The target is an SH3b domain-containing protein from Streptomycetaceae: MNCNWDPNRGTTGVSIVTTKSIKLRYGPAAGCGFIGLSDMSVPTQLWAVCKYRNPDSGNTWYYVDPDESTWRKGWIYSGNVKVGSGTIPNC

The starting binder is a 117-residue nanobody: QVQLQESGGGLVEAGGSLRLSCLGSGLVDSINWVGWFRQAPGKEREFVASILTLVGSTNYADSVKGRFTISRDNAKNTVYLQMSSLKPEDTAVYYCAGQIGPGLFVWGQGTQVTVSS

Computed backbone of the complex, before any changes:
Amino acid sequence: MNCNWDPNRGTTGVSIVTTKSIKLRYGPAAGCGFIGLSDMSVPTQLWAVCKYRNPDSGNTWYYVDPDESTWRKGWIYSGNVKVGSGTIPNC
Amino acid sequence: QVQLQESGGGLVEAGGSLRLSCLGSGLVDSINWVGWFRQAPGKEREFVASILTLVGSTNYADSVKGRFTISRDNAKNTVYLQMSSLKPEDTAVYYCAGQIGPGLFVWGQGTQVTVSS
Repeated sequence: MNCNWDPNRGTTGVSIVTTKSIKLRYGPAAGCGFIGLSDMSVPTQLWAVCKYRNPDSGNTWYYVDPDESTWRKGWIYSGNVKVGSGTIPNC
Repeated sequence: QVQLQESGGGLVEAGGSLRLSCLGSGLVDSINWVGWFRQAPGKEREFVASILTLVGSTNYADSVKGRFTISRDNAKNTVYLQMSSLKPEDTAVYYCAGQIGPGLFVWGQGTQVTVSS
């Protein structure tokens, strides 16, 4: 699996809010490394960029924009968030 | 297009109460973060309260904690600010804002709240 994947897509207006204390990852799999040293608090609002279903696990991952002033974009497992209304395109 | 409209402002005596409403229209289902701000004459706009509508989490400025309550009615696309124990220093134009993306906000036109002593 690609653990260094940064999709080049525009950020949507769909909210993604953390429900567990977790970090963003460099790729869309549980084996991919975490970005940074500290977990995001609960709740933290993020913005969806695109989604990816990992065919090995069947799990859905979101590529998210945490806010341009604080952190780089990264990956979060769908089980760690609530997702707002709107369409999230496939990566 | 997303539009926000405040209502419920007016003149009230000190110690009284008002409920402000922020009604959303258009593609409002995508707005998760909603906040109230206020601006008194000659002062900068200041944060009052916010709500993350997906999870119900709220935040308040220290100056209003215990007196103001922010809440939502998603079926009506409306966020409320219940103001109690009002003081003359709460006199301001109150604005609601919805976040539509990173650093991108939609603002209402504002509603005047005047608290007389």

The site spans the target's strand residues Ser15, Val17, Gln45, Trp47, Lys82 and Val83 and nearby loops. At the start, the binder's CDR2 (Leu52, Leu54, Val55, Ser57) covers a largely nonpolar patch around target Val17 and Pro43. Asn32 in CDR1 and Gln99 in CDR3 hydrogen-bond to target Gln45, while Gln99 and Pro102 rest against target Trp47. Numbering runs sequentially along each chain, without an antibody scheme, and all substitutions are in the binder. Every binding outcome here is computed from predicted structures; nothing is measured.

## Step 1: G103K

Introduced into the starting design, G103K produces a predicted gain in binding. Gly103 in CDR3 has no lasting target contact, whereas Lys103 hydrogen-bonds through its backbone to target Asp67. A positive side chain plausibly suits this acidic neighbour too. Although binder Leu54 loses its backbone hydrogen bond to target Lys82, the variant becomes the running best.

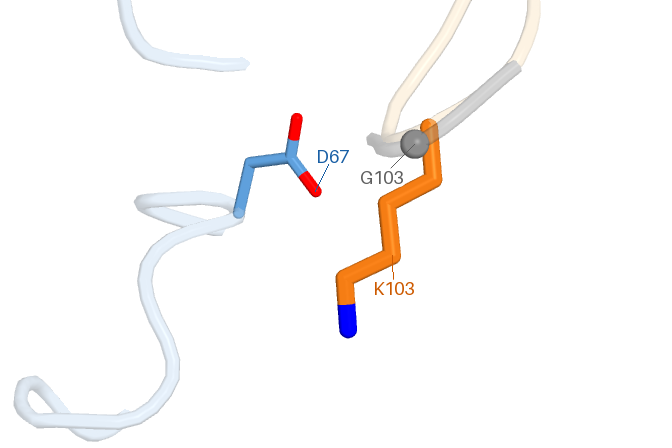
G103K beside target Asp67, with the old side chain gray, the new one orange and target residues blue. Here and below, any dashes link polar atoms that lie close in one sampled model; a bond that most other predictions lack is treated as absent in the text.

## Step 2: L54T+I100T

The L54T+I100T variant is predicted to bind far less strongly than the running best. Binder Leu54 lies against target Val17, Val83 and Gly84, while Ile100 in CDR3 only grazes target Gly13 and Trp47. The variant cannot be placed reliably and is dropped. Smaller, polar threonine may cover the leucine's patch poorly, but either substitution could be responsible.

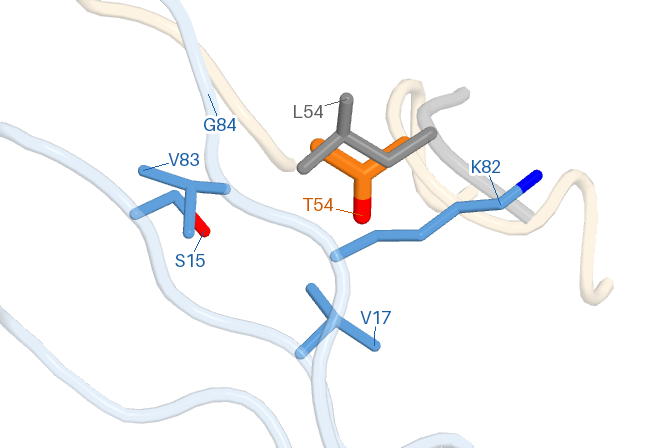
L54T, laid onto the earlier pose, with target Ser15, Val17, Lys82, Val83 and Gly84.

## Step 3: N32S+L52I

The N32S+L52I variant is expected to bind the target better. The shorter Ser32 keeps the hydrogen bond to target Gln45 and exchanges contact with Ser15 for Trp47. Binder Ile52 stays on target Pro43 but meets Val17 in place of Gln45. Binder Leu54 and Lys103 also settle against target Lys82 and Asp67, respectively. Both substitutions enter the running best, with the credit undivided.

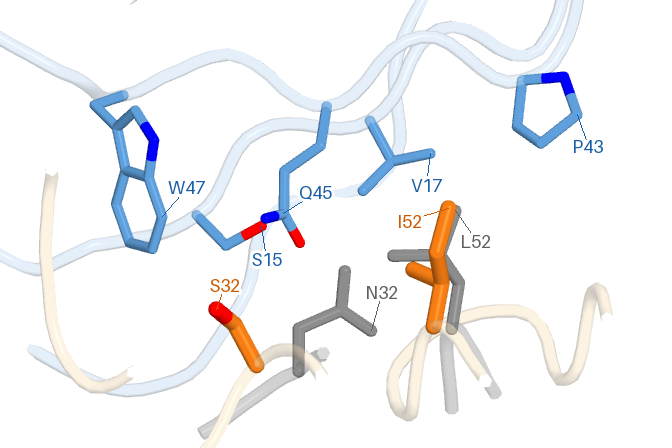
N32S+L52I with target Ser15, Val17, Pro43, Gln45 and Trp47.

## Step 4: S30R

Binding is modelled for S30R, which neither helps nor hurts appreciably. Neither serine nor arginine at this CDR1 position holds a contact with the target, so the added charge apparently finds no partner. Binder Ser32 slips off target Trp47 at no evident cost. Ser30 stays.

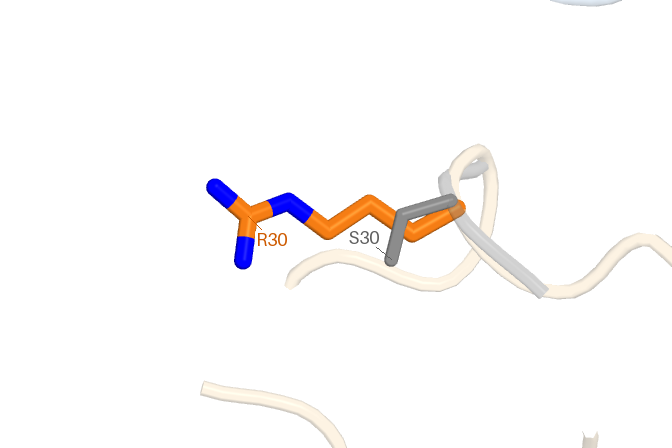
S30R, with no target residue close enough to draw.

## Step 5: D29E+S32N

Grafting D29E+S32N onto the running best loosens its predicted grip. Binder residue 29 only brushes target Ser85 with either acid. Asn32 keeps the bond to target Gln45 but shifts from Trp47 to Ser15, and binder Leu54 no longer leans on target Lys82. This suggests that serine fits position 32 better, though the substitution is not isolated. Neither is kept.

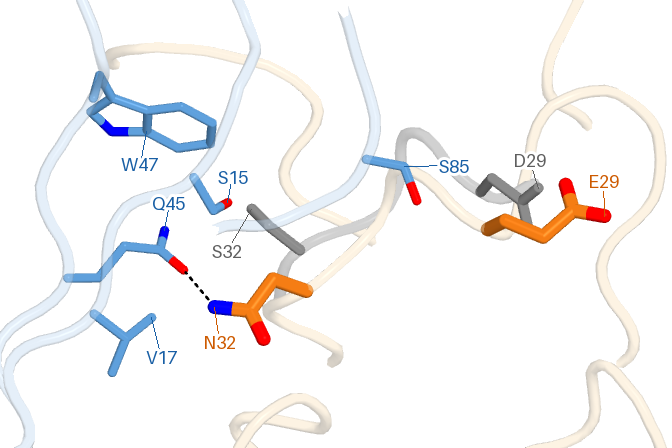
D29E+S32N with target Ser15, Val17, Gln45, Trp47 and Ser85.

## Step 6: W33R+I52L

Introduced into the running best, W33R+I52L produces a computed gain in binding. The restored Leu52 lies against target Pro43 and Gln45, giving up Val17. In CDR1, Arg33 only skims target Gln45, as the tryptophan does. These contacts do not clearly explain the gain or assign it to either substitution. Both are carried forward.

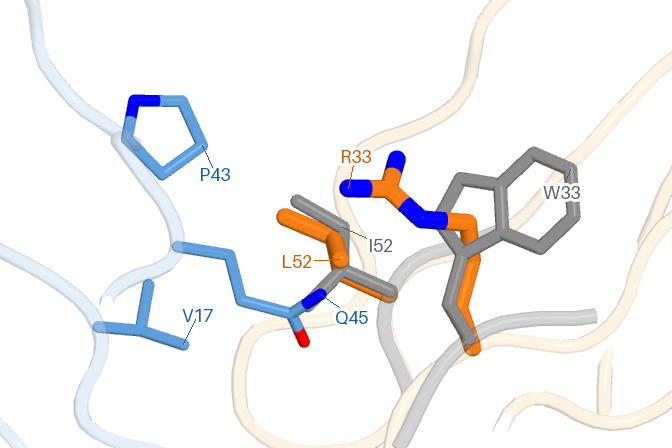
W33R+I52L with target Val17, Pro43 and Gln45.

## Step 7: D29N+P102G

Assessed against the running best, D29N+P102G is predicted to bind far less strongly. Binder Asp29 is marginal, near target Ser85, but Pro102 in CDR3 sits against target Trp47 and Asp67. No dependable pose emerges for the variant, which is set aside. Glycine removes the ring's surface and its backbone restraint, making it the likelier, though unproven, cause.

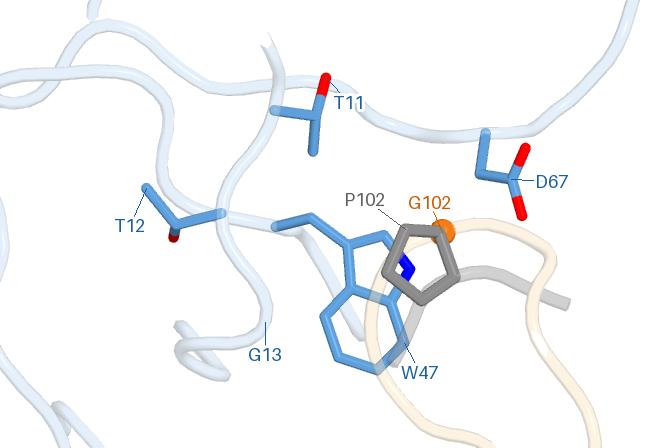
P102G with target Thr11, Thr12, Gly13, Trp47 and Asp67.

## Step 8: D29S

The D29S variant is expected to bind about as well as the running best. Serine, like aspartate, makes only glancing contact with target Ser85, so the charge at this edge of CDR1 seems dispensable. The running best keeps Asp29.

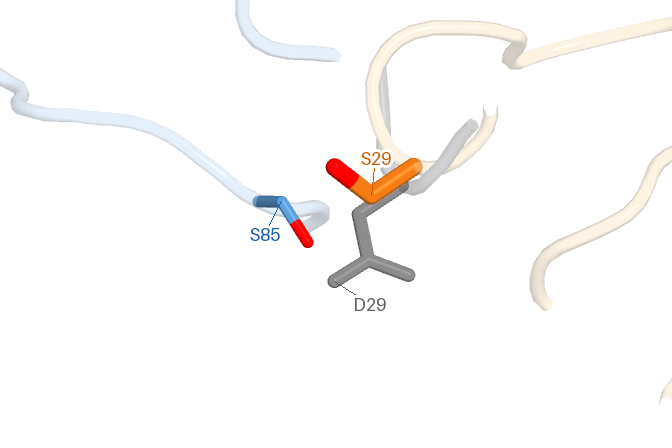
D29S with target Ser85.

## Step 9: Q99Y+P102W

Binding is modelled for Q99Y+P102W, which hurts it greatly. In the running best, Gln99 hydrogen-bonds to target Gln45 and joins binder Pro102 against target Trp47. The variant has no trustworthy pose and is discarded. Large aromatics may crowd this part of the site and break the polar pairing, but their effects cannot be separated.

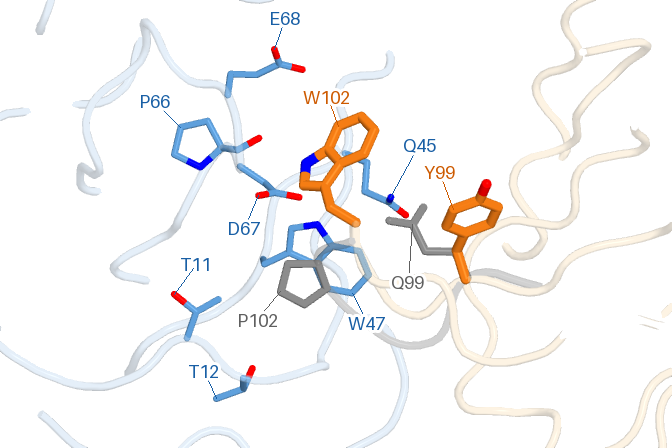
Q99Y+P102W, laid onto the earlier pose, with target Thr11, Thr12, Gln45, Trp47, Pro66, Asp67 and Glu68.

## Step 10: S30L+S32G

Grafting S30L+S32G onto the running best weakens its modelled hold. Leu30 merely grazes target Gly13 and Trp47, and Gly32 lacks the hydroxyl that can bond to target Gln45. Binder Leu52 and Gln99 also let go of Gln45, with Gln99 bonding instead to target Asp67, where binder Lys103 loses its packing. The loss plausibly reflects this rearrangement, and neither substitution is kept.

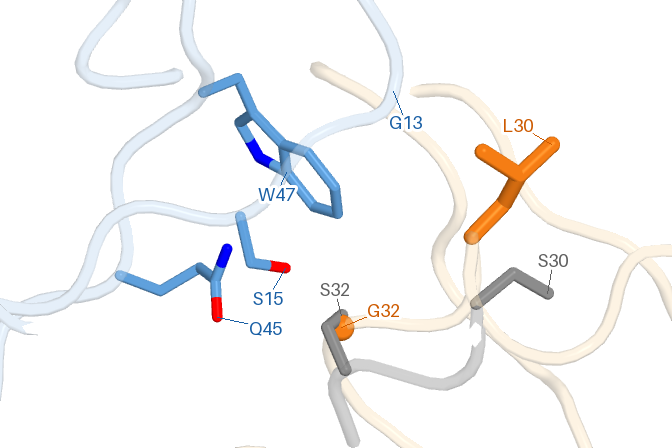
S30L+S32G with target Gly13, Ser15, Gln45 and Trp47.

## Step 11: L54F

Introduced into the running best, L54F produces a predicted loss in binding. Phenylalanine covers target Val17, Lys82, Val83 and Gly84, as leucine does, and adds Ser15. However, the backbone hydrogen bond to Lys82, present again in the running best, disappears, and binder Val55 moves from target Pro43 to Lys82. The larger ring seems to displace CDR2, so wider contact need not mean a better fit. Leu54 stays.

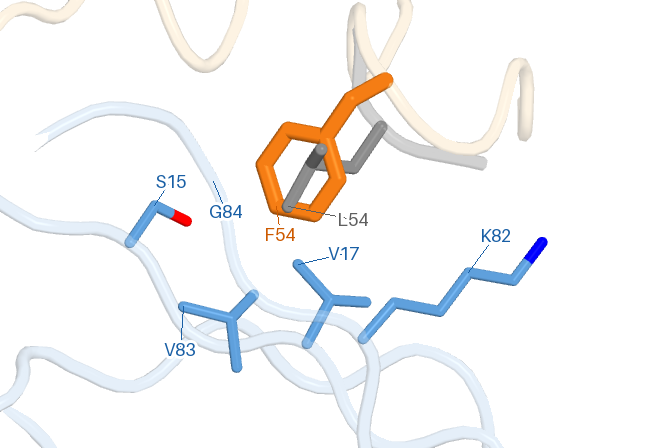
L54F with target Ser15, Val17, Lys82, Val83 and Gly84.

## Step 12: G101W

The G101W variant is computed to bind far less strongly than the running best. Gly101 in CDR3 lies just within reach of target Gly13 and Trp47, and with tryptophan there no convincing complex emerges. The loop may need glycine's small size or backbone freedom, despite its light contact. Gly101 stays.

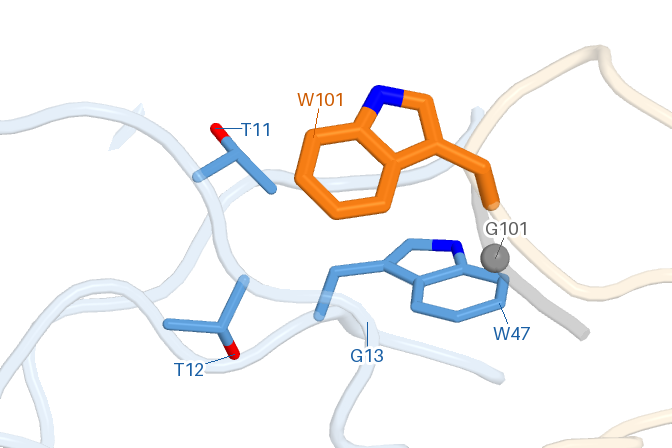
G101W with target Thr11, Thr12, Gly13 and Trp47.

## Step 13: G101R

The G101R variant is expected to bind the target worse. Arg101 reaches target Thr12 and Gly13 and forms a salt bridge with Glu68, while binder Ile100 gains a backbone hydrogen bond to target Trp47. Yet binder Ser32, Leu52 and Gln99 all lose their hold on target Gln45. The new contacts apparently fail to repay that cost, and the substitution is dropped.

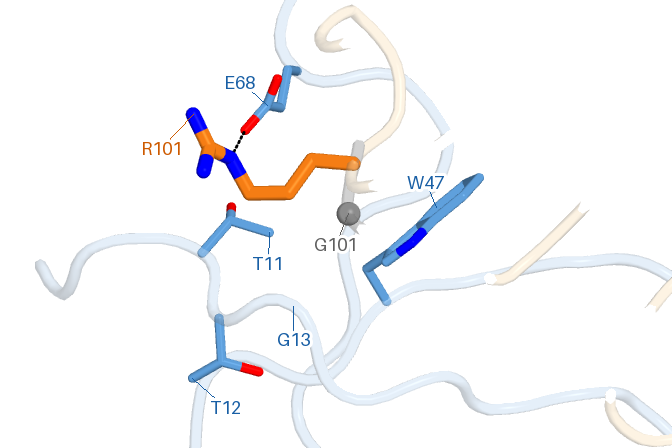
G101R with target Thr11, Thr12, Gly13, Trp47 and Glu68.

## Step 14: L54R+S57Y

Binding is modelled for L54R+S57Y, which damages it severely. Binder Leu54 normally covers the patch around target Val17 and Val83, and Ser57 meets target Pro43; the variant's placement is too uncertain to read contacts from. A positive charge on a nonpolar patch beside target Lys82 is a plausible problem, as is tyrosine's bulk. Neither is retained.

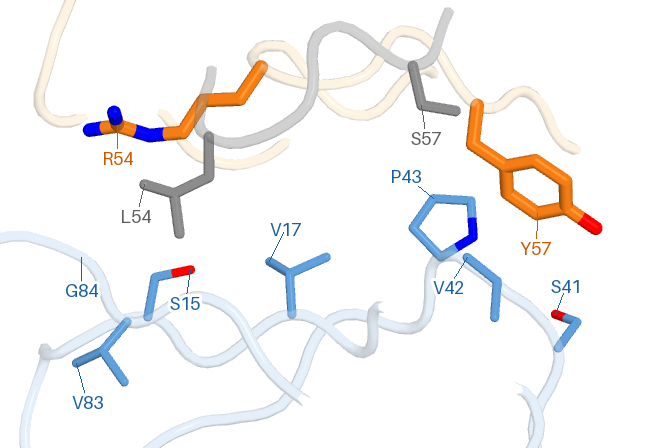
L54R+S57Y, laid onto the earlier pose, with target Ser15, Val17, Ser41, Val42, Pro43, Val83 and Gly84.

## Step 15: S32G

Grafting S32G alone onto the running best loosens its predicted grip. Serine's bond to target Gln45 vanishes, and binder Leu52 and Gln99 again disengage from that residue. Binder Arg33 gains a salt bridge and Gln99 a hydrogen bond with target Asp67, while binder Pro102 shifts from Asp67 to target Asp65. This isolated change suggests that Ser32 helps organize its neighbours around Gln45, and the serine stays.

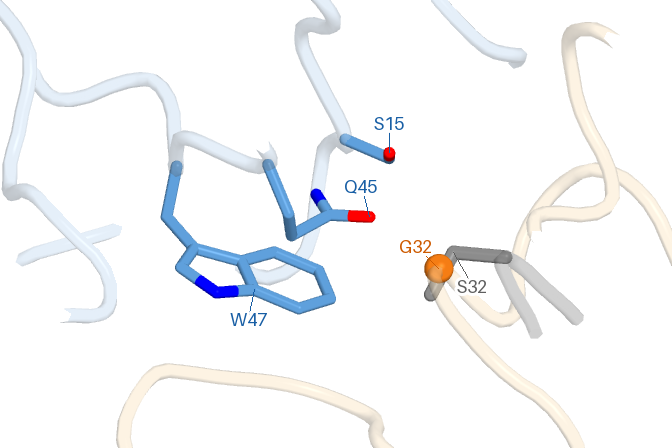
S32G with target Ser15, Gln45 and Trp47.

## Step 16: S57I

Introduced into the running best, S57I produces a computed loss in binding. Isoleucine meets target Pro43 just as serine does, but binder Val55 loses its own contact there. The branched side chain may crowd out its neighbour. Ser57 is kept.

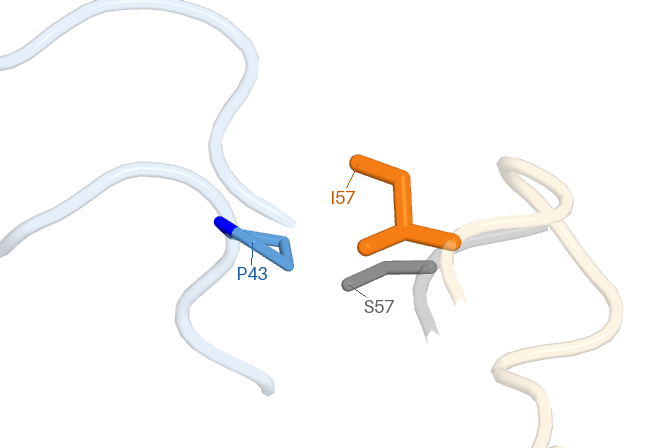
S57I with target Pro43.

## Step 17: S32N+L52M

The S32N+L52M variant is predicted to bind far less strongly than the running best. Met52 spans target Val17, Pro43 and Gln45, and Asn32 lies against target Ser15 and Trp47, but neither binder residue 32 nor Gln99 still hydrogen-bonds to Gln45. Extra packing again seems a poor exchange for those bonds. Either substitution may contribute, and both are dropped.

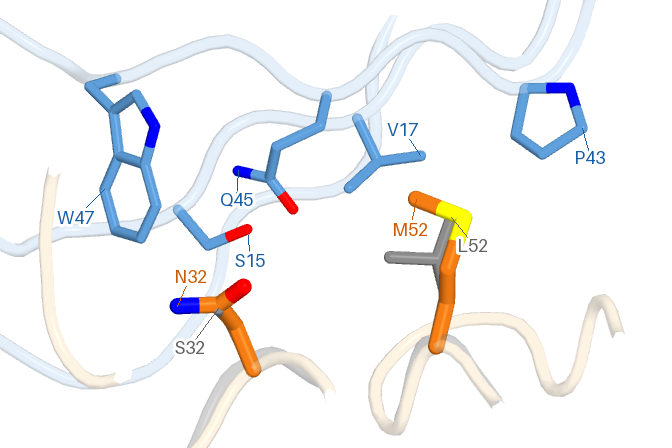
S32N+L52M with target Ser15, Val17, Pro43, Gln45 and Trp47.

## The resulting design

The overall best comes from step 6 and carries N32S+W33R+G103K, with position 52 back at leucine. It has a confidently modelled interface and is predicted to bind far better than the start.

Its sequence is: QVQLQESGGGLVEAGGSLRLSCLGSGLVDSISRVGWFRQAPGKEREFVASILTLVGSTNYADSVKGRFTISRDNAKNTVYLQMSSLKPEDTAVYYCAGQIGPKLFVWGQGTQVTVSS

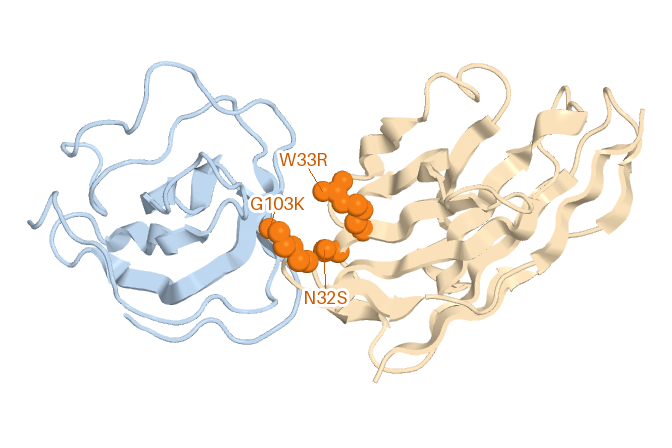
The whole final complex, target pale blue and binder pale orange, with side chains that differ from the start as orange spheres.

The predictions favor a binder that surrounds target Gln45 with a small hydrogen-bonding Ser32, a polar Gln99 and an aliphatic Leu52. Every variant seen to lose the hydrogen bonds there fares worse, even when it gains a salt bridge elsewhere. In CDR2, they favor Leu54 and Val55 on the nonpolar patch around target Val17, with a small Ser57 beside target Pro43. In CDR3, they favor glycine at 101, proline at 102 against target Trp47, and Lys103, which in the final model engages target Asp67 through hydrogen bonds, packing and a salt bridge.

Binder positions 29 and 30 tolerate the single substitutions tried without benefit, and Arg33's own contribution is unresolved. The predictions argue against added bulk at binder positions 54, 57 and 101 and against glycine at 32. Less directly, from paired substitutions, they also discourage polar or charged residues at 54 and replacing Gln99 or Pro102. Above all, they favor preserving the hydrogen bonds to target Gln45 over adding contacts at their expense.